# Swaps in a minibinder against MraZ

The target is the transcriptional regulator MraZ from a Clostridiales bacterium.

Target sequence: MARFINKMDAKGRIFIPAKLRDQIGSPMFVTLNQDKGYLSIYSNDRFQGIVEQFSKIPMTNPKIRHARRQIIGEALECDMDGQGRISVSSELWNRIGAAPSDEICIYQIEKDVLEICTKKYYDAVSETAEQESIDLDGYEITGL

Starting binder sequence: MPPLTEEQVDRLFKRYDRELIELYARGKSNSAEYRELERQFREFLERNGMGEDFEPEMAFIERVGRAQ

The two are predicted to dock like this:
């Protein structure tokens, strides 16, 4: 899993790592993630597939109505500029606690799916995991 | 009036969404047609125990319609 770190500029722009640009394409869609510390970035084809999948789920489920309003309704269509940057709204940045000058961690989850969080969020989550003991829960790993 | 089945509720909800989104995308959100459909949607939601969804769903419709 590749990780990249880029700073958000004063206008809410981040570089898409050059290695990822062809795979994610333009336009891409930035939206909410089930983990509140992250935003998701989808290729156009991936996002349209998510929209199609929601269209097949009954709207009689209030959790699905809410999820659809968040994932599809809060999505922002972003084009890459000539320098490989996307401009994300302050509203979406605020959802993950990101502000200008923050370092943003970028992860390739799938060929055409990225997830992003602040480095501050990543460090906080990692610090918690480091404090947890390693427990194999009765399973054996030979050679440890 | 007999209660709607789950399948009927699902079809009507999706139809209201689609039609309101289409009208909004065509710049018709101030039209009498849009206002009447919005009123019908509100009544539909209230009759089916989804009255709390009206405001957030109209916001969704407008966001999606604006993006068209």
């Amino acid at each position: 899993m590749a990780r990249f770190i880029n700073k958000m500029d004063a206008k809410g722009r981040i570089f898409i790592p050059a290695k990822l640009r062809d795979q994610i394409g333009s336009p891409m869609f930035v939206t909410l993630n089930q983990d509140k510390g992250y935003l998701s970035i989808y290729s156009n084809d991936r996002f349209q597939g998510i929209v199609e999948q929601f269209s097949k789920i009954p709207m009689t489920n209030p959790k699905i109505r809410h999820a659809r309003r968040q994932i599809i309704g809060e999505a922002l269509e972003c084009d890459m500029d000539g320098q490989g940057r996307i401009s994300v709204s302050s509203e979406l940045w605020n959802r993950i606690g990101a502000a200008p000058s923050d370092e943003i961690c970028i992860y390739q989850i799938e060929k055409d799916v990225l997830e992003i969080c602040t480095k501050k969020y990543y460090d906080a989550v990692s610090e918690t995991a480091e404090q947890e003991s390693i427990d194999l829960d009765g399973y054996e790993i030979t050679g440890l | 009036m007999p209660p709607l089945t789950e399948e009927q509720v699902d079809r009507l909800f999706k139809r209201y969404d689609r039609e309101l989104i289409e009208l909004y995308a065509r710049g018709k959100s101030n039209s009498a047609e849009y206002r009447e459909l919005e009123r019908q949607f509100r009544e539909f939601l209230e009759r089916n125990g989804m009255g709390e969804d009206f405001e957030p769903e109209m916001a969704f419709i407008e966001r999606v319609g604006r993006a068209q």

The structures and binding effects below may be plausible, but all are computed rather than measured.

## Mutant 1

Is D10->Y + D17->Q + D53->E + P56->Y predicted to enhance affinity, reduce it or be neutral?

It is predicted to reduce affinity sharply, so the template, the best design so far, remains the starting binder. On binder helix 1, D10 hydrogen-bonds to the backbone of target M59, and D17 forms a salt bridge with target R68. On helix 3, D53 pairs with target R65 and R69, while P56 rests against R69. The mutant has no reliable pose. Lost charges and bulky tyrosines are both possible causes.

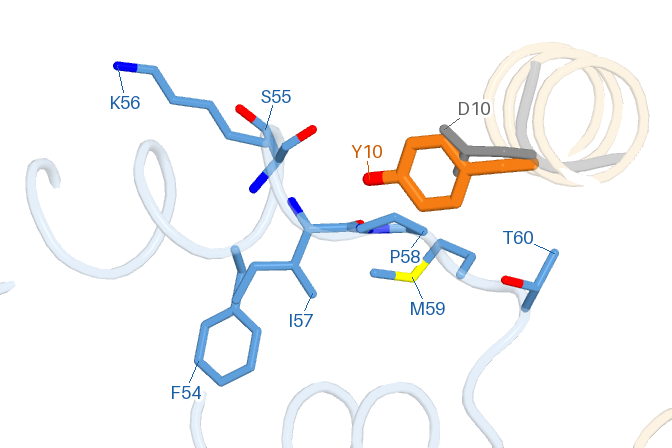
D10->Y, laid onto the template's pose near target P58, M59 and T60, with the old side chain gray, the new one orange and target residues blue. Each close-up shows one of several predicted models, with close polar atoms joined by dashes; a bond that most other predictions lack is treated as absent in the text.

## Mutant 2

How does E57->W + R63->Y stack up against the template on predicted binding?

Far behind it. Both swaps remove salt bridges from binder helix 3: E57 pairs with target R68 and R69, and R63 with target E74. Neutral rings cannot replace that charge pairing, which may be why no convincing complex emerges.

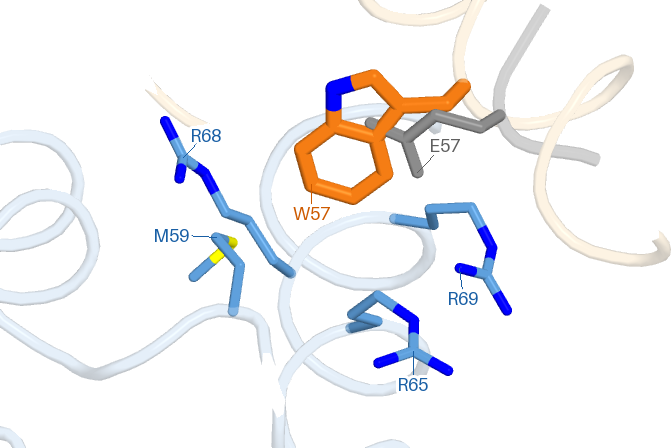
E57->W with target M59, R65, R68 and R69.

## Mutant 3

What is L45->M expected to do to binding?

It is expected to impair binding severely. Binder L45 sits on helix 2 and makes no lasting contact with the target, yet the mutant's placement becomes uncertain. The contacts do not explain this result.

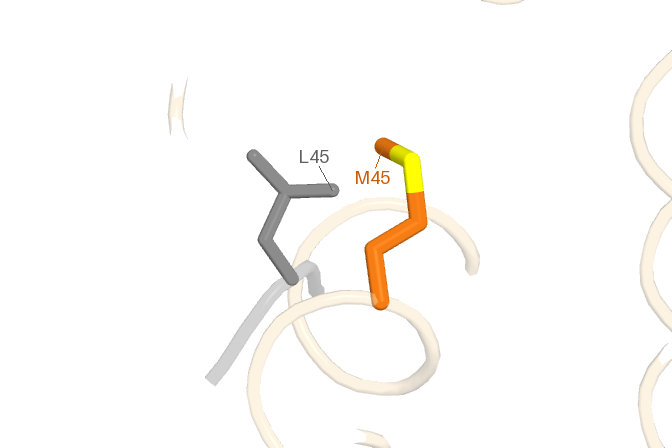
L45->M, with no target residue close enough to draw.

## Mutant 4

What does E6->P + K14->H + D53->P + P56->E do to predicted affinity?

It lowers it greatly, and the pose is unreliable. In the template, binder E6 grazes target T60, K14 hydrogen-bonds to the backbone of target S55 and I57, and D53 and P56 meet target R69. Histidine lacks lysine's reach, and the new prolines may disturb helices 1 and 3, but the effects cannot be separated.

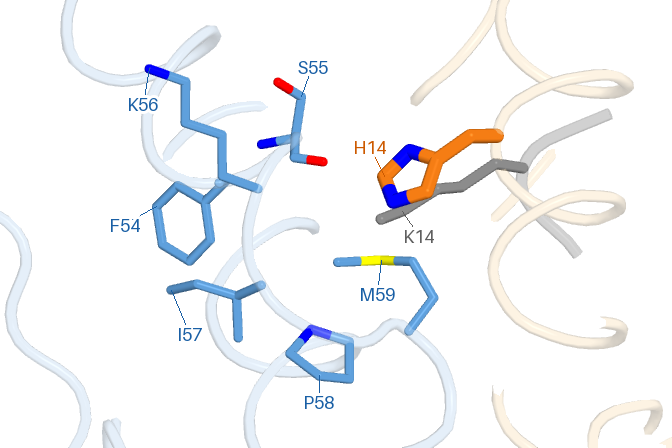
K14->H beside target S55, I57 and M59.

## Mutant 5

Is R63->Y alone predicted to bind more tightly than the template?

No, less tightly. Binder R63 gives up its salt bridge with target E74, and the tyrosine instead lies against target G73 and hydrogen-bonds to the backbone of target A75. These contacts apparently do not repay the lost charge pair. The drop is smaller than in mutant 2, suggesting that E57->W adds harm there.

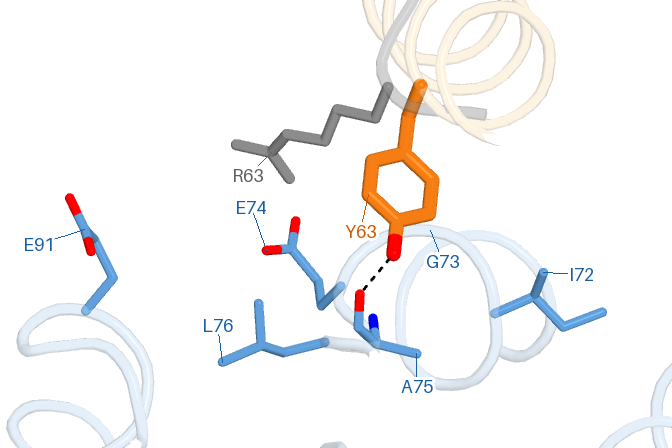
R63->Y near target G73, E74 and A75.

## Mutant 6

Does D10->E count as affinity-enhancing, affinity-reducing or affinity-neutral in the prediction?

Strongly affinity-reducing. Binder D10 fits against target P58 and hydrogen-bonds to the backbone of target M59, whereas the glutamate mutant finds no dependable pose. The charge is unchanged, so length is the likely problem. A backbone partner has little freedom to move, and an extra methylene may carry the carboxylate past it.

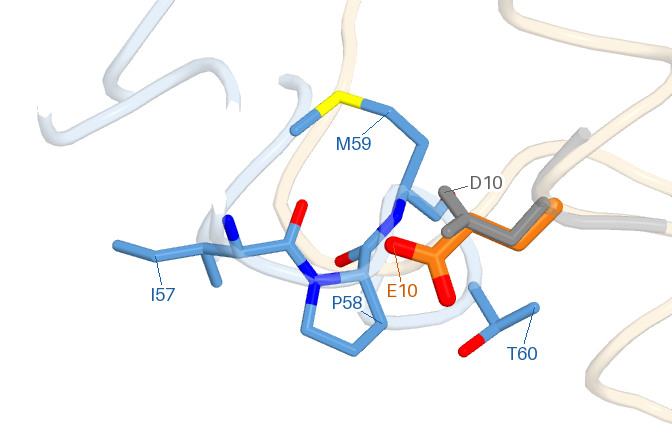
D10->E, laid onto the template's pose beside target I57, P58, M59 and T60.

## Mutant 7

Where does P56->A stand against the template on modelled binding?

Ahead of it, and this mutant becomes the template. The alanine touches target R69 just as the proline does. Nearby, binder E57 gains packing against R69, while binder D53 loses its packing against target R65. Alanine restores a backbone NH and favors helices, so the benefit may come from a better-formed helix 3.

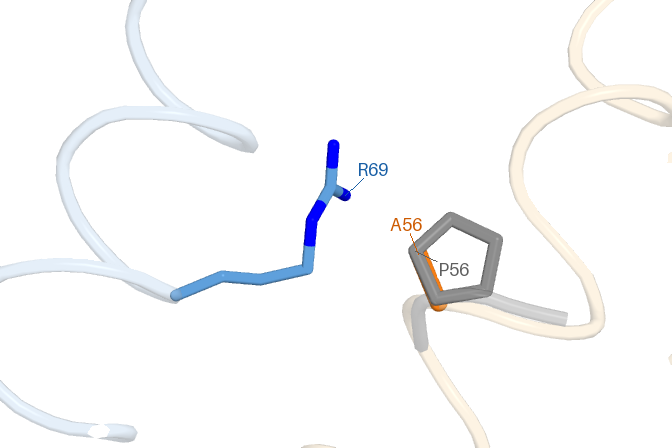
P56->A next to target R69.

## Mutant 8

How is E6->Y + F60->H expected to affect binding?

It is expected to weaken binding badly. In the current template, binder E6 touches and hydrogen-bonds to target T60, while F60 on helix 3 lies across target R68, R69, I72 and G73. The smaller, more polar histidine probably covers that patch poorly, though the tyrosine could also be responsible. No trustworthy pose is available to tell.

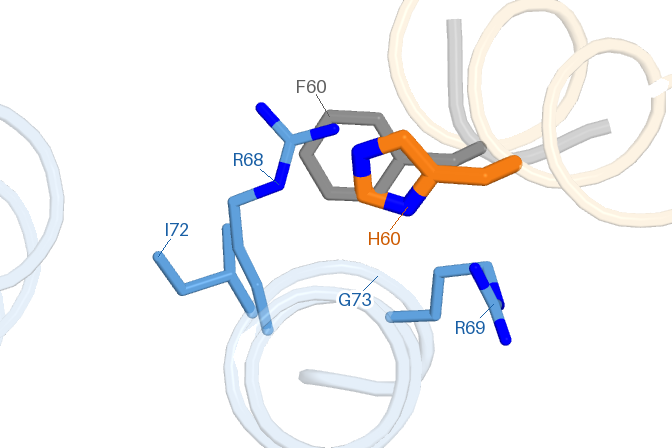
F60->H with target R68, R69, I72 and G73.

## Mutant 9

What happens to predicted affinity with L45->M + E57->D?

It rises, and both swaps enter the template. Binder E57 lies against target R69 and pairs with it; the shorter D57 forms salt bridges with both R65 and R69, although binder D53 loses its bridge to R69. M45 makes no steady target contact. Aspartate may sit better between the arginines, but it is not tested alone. Since L45->M is very damaging in mutant 3, its effect seems to depend on the surrounding sequence.

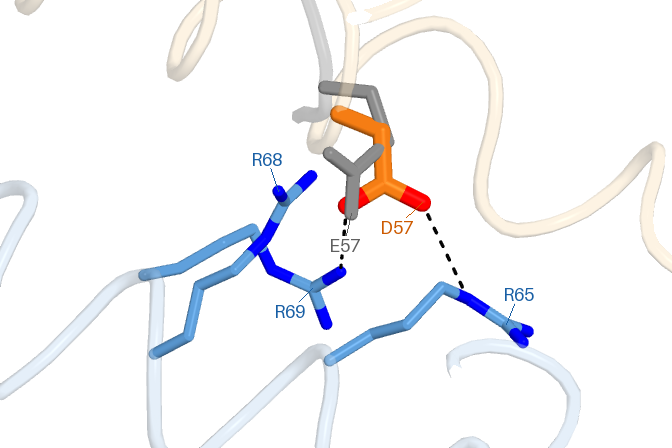
E57->D among target R65, R68 and R69.

## Mutant 10

Should E6->Q + D10->W + D57->Q + F60->Y bind more tightly than the template, going by the prediction?

No, far less tightly, and without a credible pose. The swaps neutralize binder E6 beside target T60 and D57 beside target R65 and R69. They also replace the small D10 at the target's P58–M59 loop with a large ring, and add a hydroxyl to binder F60 near target I72. Any of these could contribute.

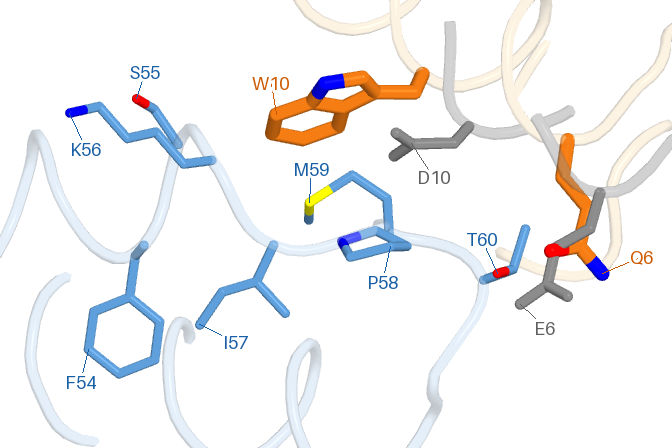
D10->W and E6->Q along the target stretch from F54 to T60.

## Mutant 11

Is the computed effect of E6->P + D10->E + K14->H + F60->R to enhance affinity, reduce it or leave it alone?

To reduce it heavily, with no well-defined complex. Binder E6, D10 and K14 all hydrogen-bond to the target's S55–T60 stretch in the template, and all are altered. F60->R also brings a positive charge toward target R68 and R69. D10->E is very harmful by itself in mutant 6, so this result says little about the other swaps.

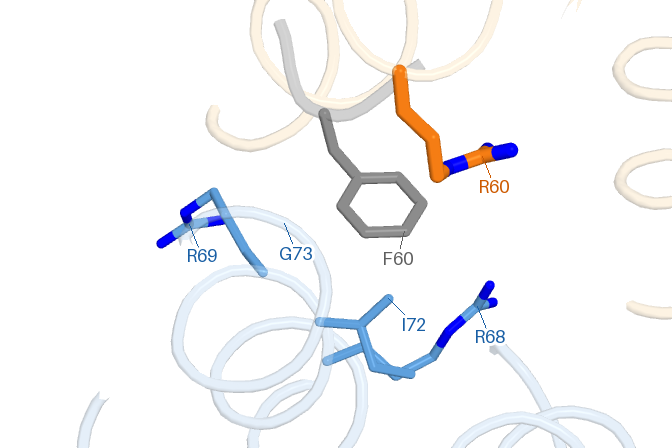
F60->R with target R68, R69, I72 and G73.

## Mutant 12

How does E22->Q + R35->K + F44->L + A59->E compare with the template on predicted binding?

It comes out ahead, and all four swaps are carried forward. Binder position 22 is on helix 1, positions 35 and 44 on helix 2, and position 59 on helix 3. None holds a steady target contact before or after. Elsewhere, binder D57 gains a salt bridge with target R68, and binder R63 loses a hydrogen bond to the backbone of target G73. A small adjustment of the helices might explain the gain, but no individual swap can be credited.

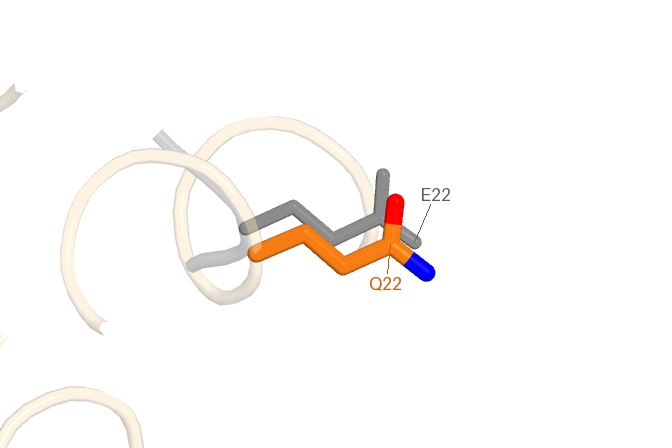
E22->Q, with no target residue near enough to show.

## Mutant 13

What effect is D10->N predicted to have on binding?

It is predicted to impair it. Like the aspartate, binder N10 touches target P58 and hydrogen-bonds to the backbone of target M59, and binder D57 even gains packing against target R65. The contacts alone do not account for the loss, but a neutral amide generally accepts weaker hydrogen bonds than a carboxylate. Read alongside mutant 6, this suggests that both length and charge matter, with extra length costing more.

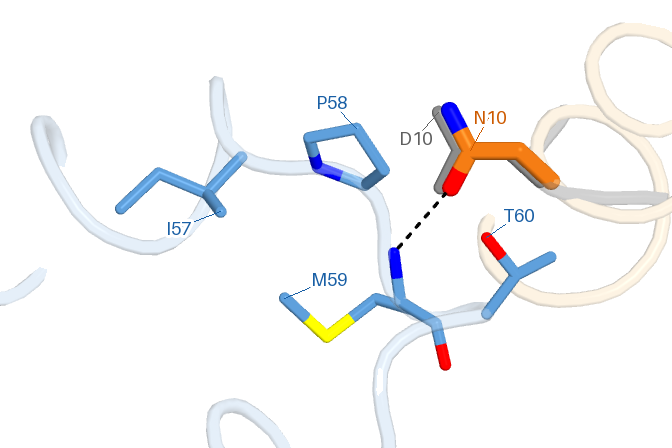
D10->N beside target P58, M59 and T60.

## Mutant 14

Which way does V9->R + D10->E + I21->A + D53->S move modelled affinity?

Steeply down, and the binder cannot be placed reliably. In the template, binder V9 rests on target T60, D10 grips the neighboring loop backbone and D53 pairs with target R65; I21 has no lasting target contact. D10->E may again be enough to explain the drop, although a long, charged residue at position 9 and the lost acid at 53 could add to it.

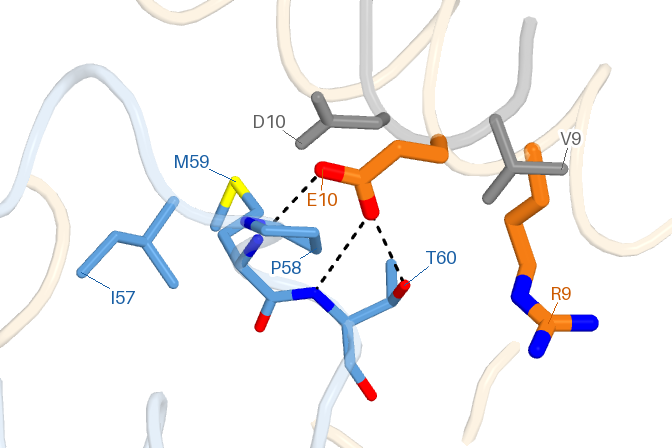
D10->E and V9->R near target I57, P58, M59 and T60.

## Mutant 15

Is E6->D + K14->L + D17->N + R63->K expected to bind more tightly than the template?

No, much less tightly. Binder D6 only brushes target T60, losing the hydrogen bond of E6. L14 lies against target S55 and M59 but cannot make lysine's hydrogen bonds to the backbone. N17 keeps a hydrogen bond to target R68 in place of a salt bridge, while K63 preserves the bridge to target E74.

Binder F13 and D57 also lose hold of R68, and new contacts from binder D10 to target M59 and T60 do not appear to compensate. The weakened polar network is a likely cause, though no swap is isolated.

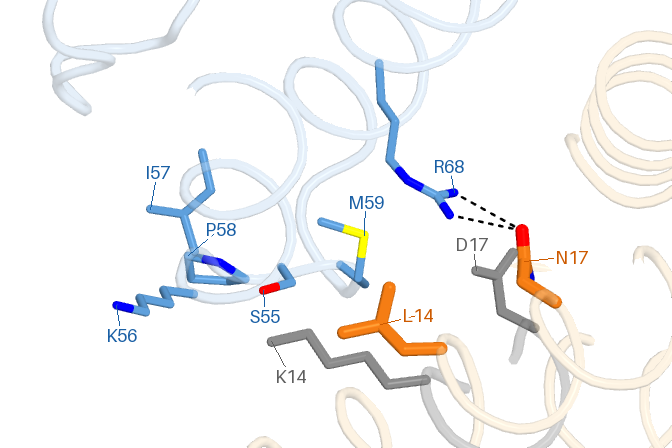
K14->L and D17->N with target S55, I57, M59 and R68.

## Mutant 16

Would the prediction class F60->W + R63->M as affinity-enhancing, affinity-reducing or affinity-neutral?

Affinity-reducing, by a wide margin. Binder W60 still covers target R68, I72 and G73 but loses R69, and binder F13 loses contact with R68. M63 touches G73 and cannot form a salt bridge with target E74. That echoes mutant 5, and the larger ring at position 60 may deepen the loss.

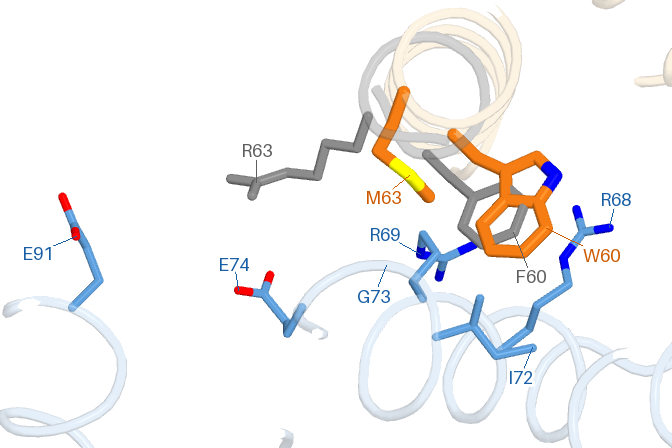
F60->W and R63->M with target R68, R69, I72, G73 and E74.

## Mutant 17

How does F13->Y measure up to the template on computed binding?

Roughly level, so the template is retained. Binder F13 on helix 1 nestles against target M59, R65 and R68. Tyrosine keeps M59 and R65 but loses R68, and binder D57 loses its bridge to R68 as well. The preserved ring seems to supply most of what this position needs.

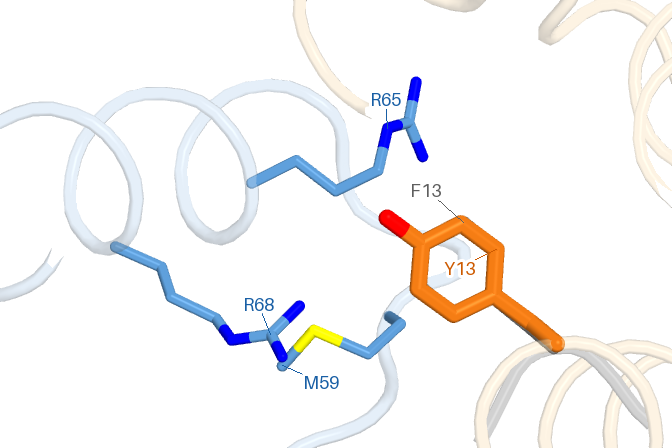
F13->Y with target M59, R65 and R68.

## What MraZ wants from a binder

The best design is mutant 12, carrying E22->Q + R35->K + F44->L + L45->M + P56->A + E57->D + A59->E. It is predicted to bind far better than the starting binder, with a confidently modelled interface.

Final binder sequence: MPPLTEEQVDRLFKRYDRELIQLYARGKSNSAEYKELERQFRELMERNGMGEDFEADMEFIERVGRAQ

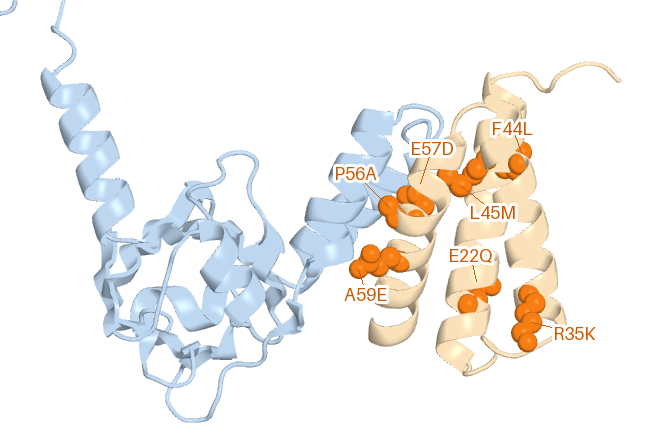
The final complex, with the target pale blue, the binder pale orange and side chains that differ from the start as orange spheres.

Along the target's S55–T60 stretch, the predictions favor precisely placed hydrogen bonds from binder helix 1. The clearest preference is aspartate at position 10, where both glutamate and asparagine fall short. Binder E6, V9 and K14 complete this side, though they are only changed in combination.

Around target R65, R68 and R69, the predictions favor acids at binder positions 17, 53 and 57, with alanine rather than proline at 56. Nonpolar packing accompanies these charges: phenylalanine or tyrosine at 13, methionine at 50 and phenylalanine at 60. Target E74 appears to want a positive partner at binder position 63.

The predictions argue against lengthening or neutralizing binder D10 and against removing the charge at 63. Stripping acids from beside the target's arginines or replacing binder F60 also looks risky, although that evidence comes only from combined swaps.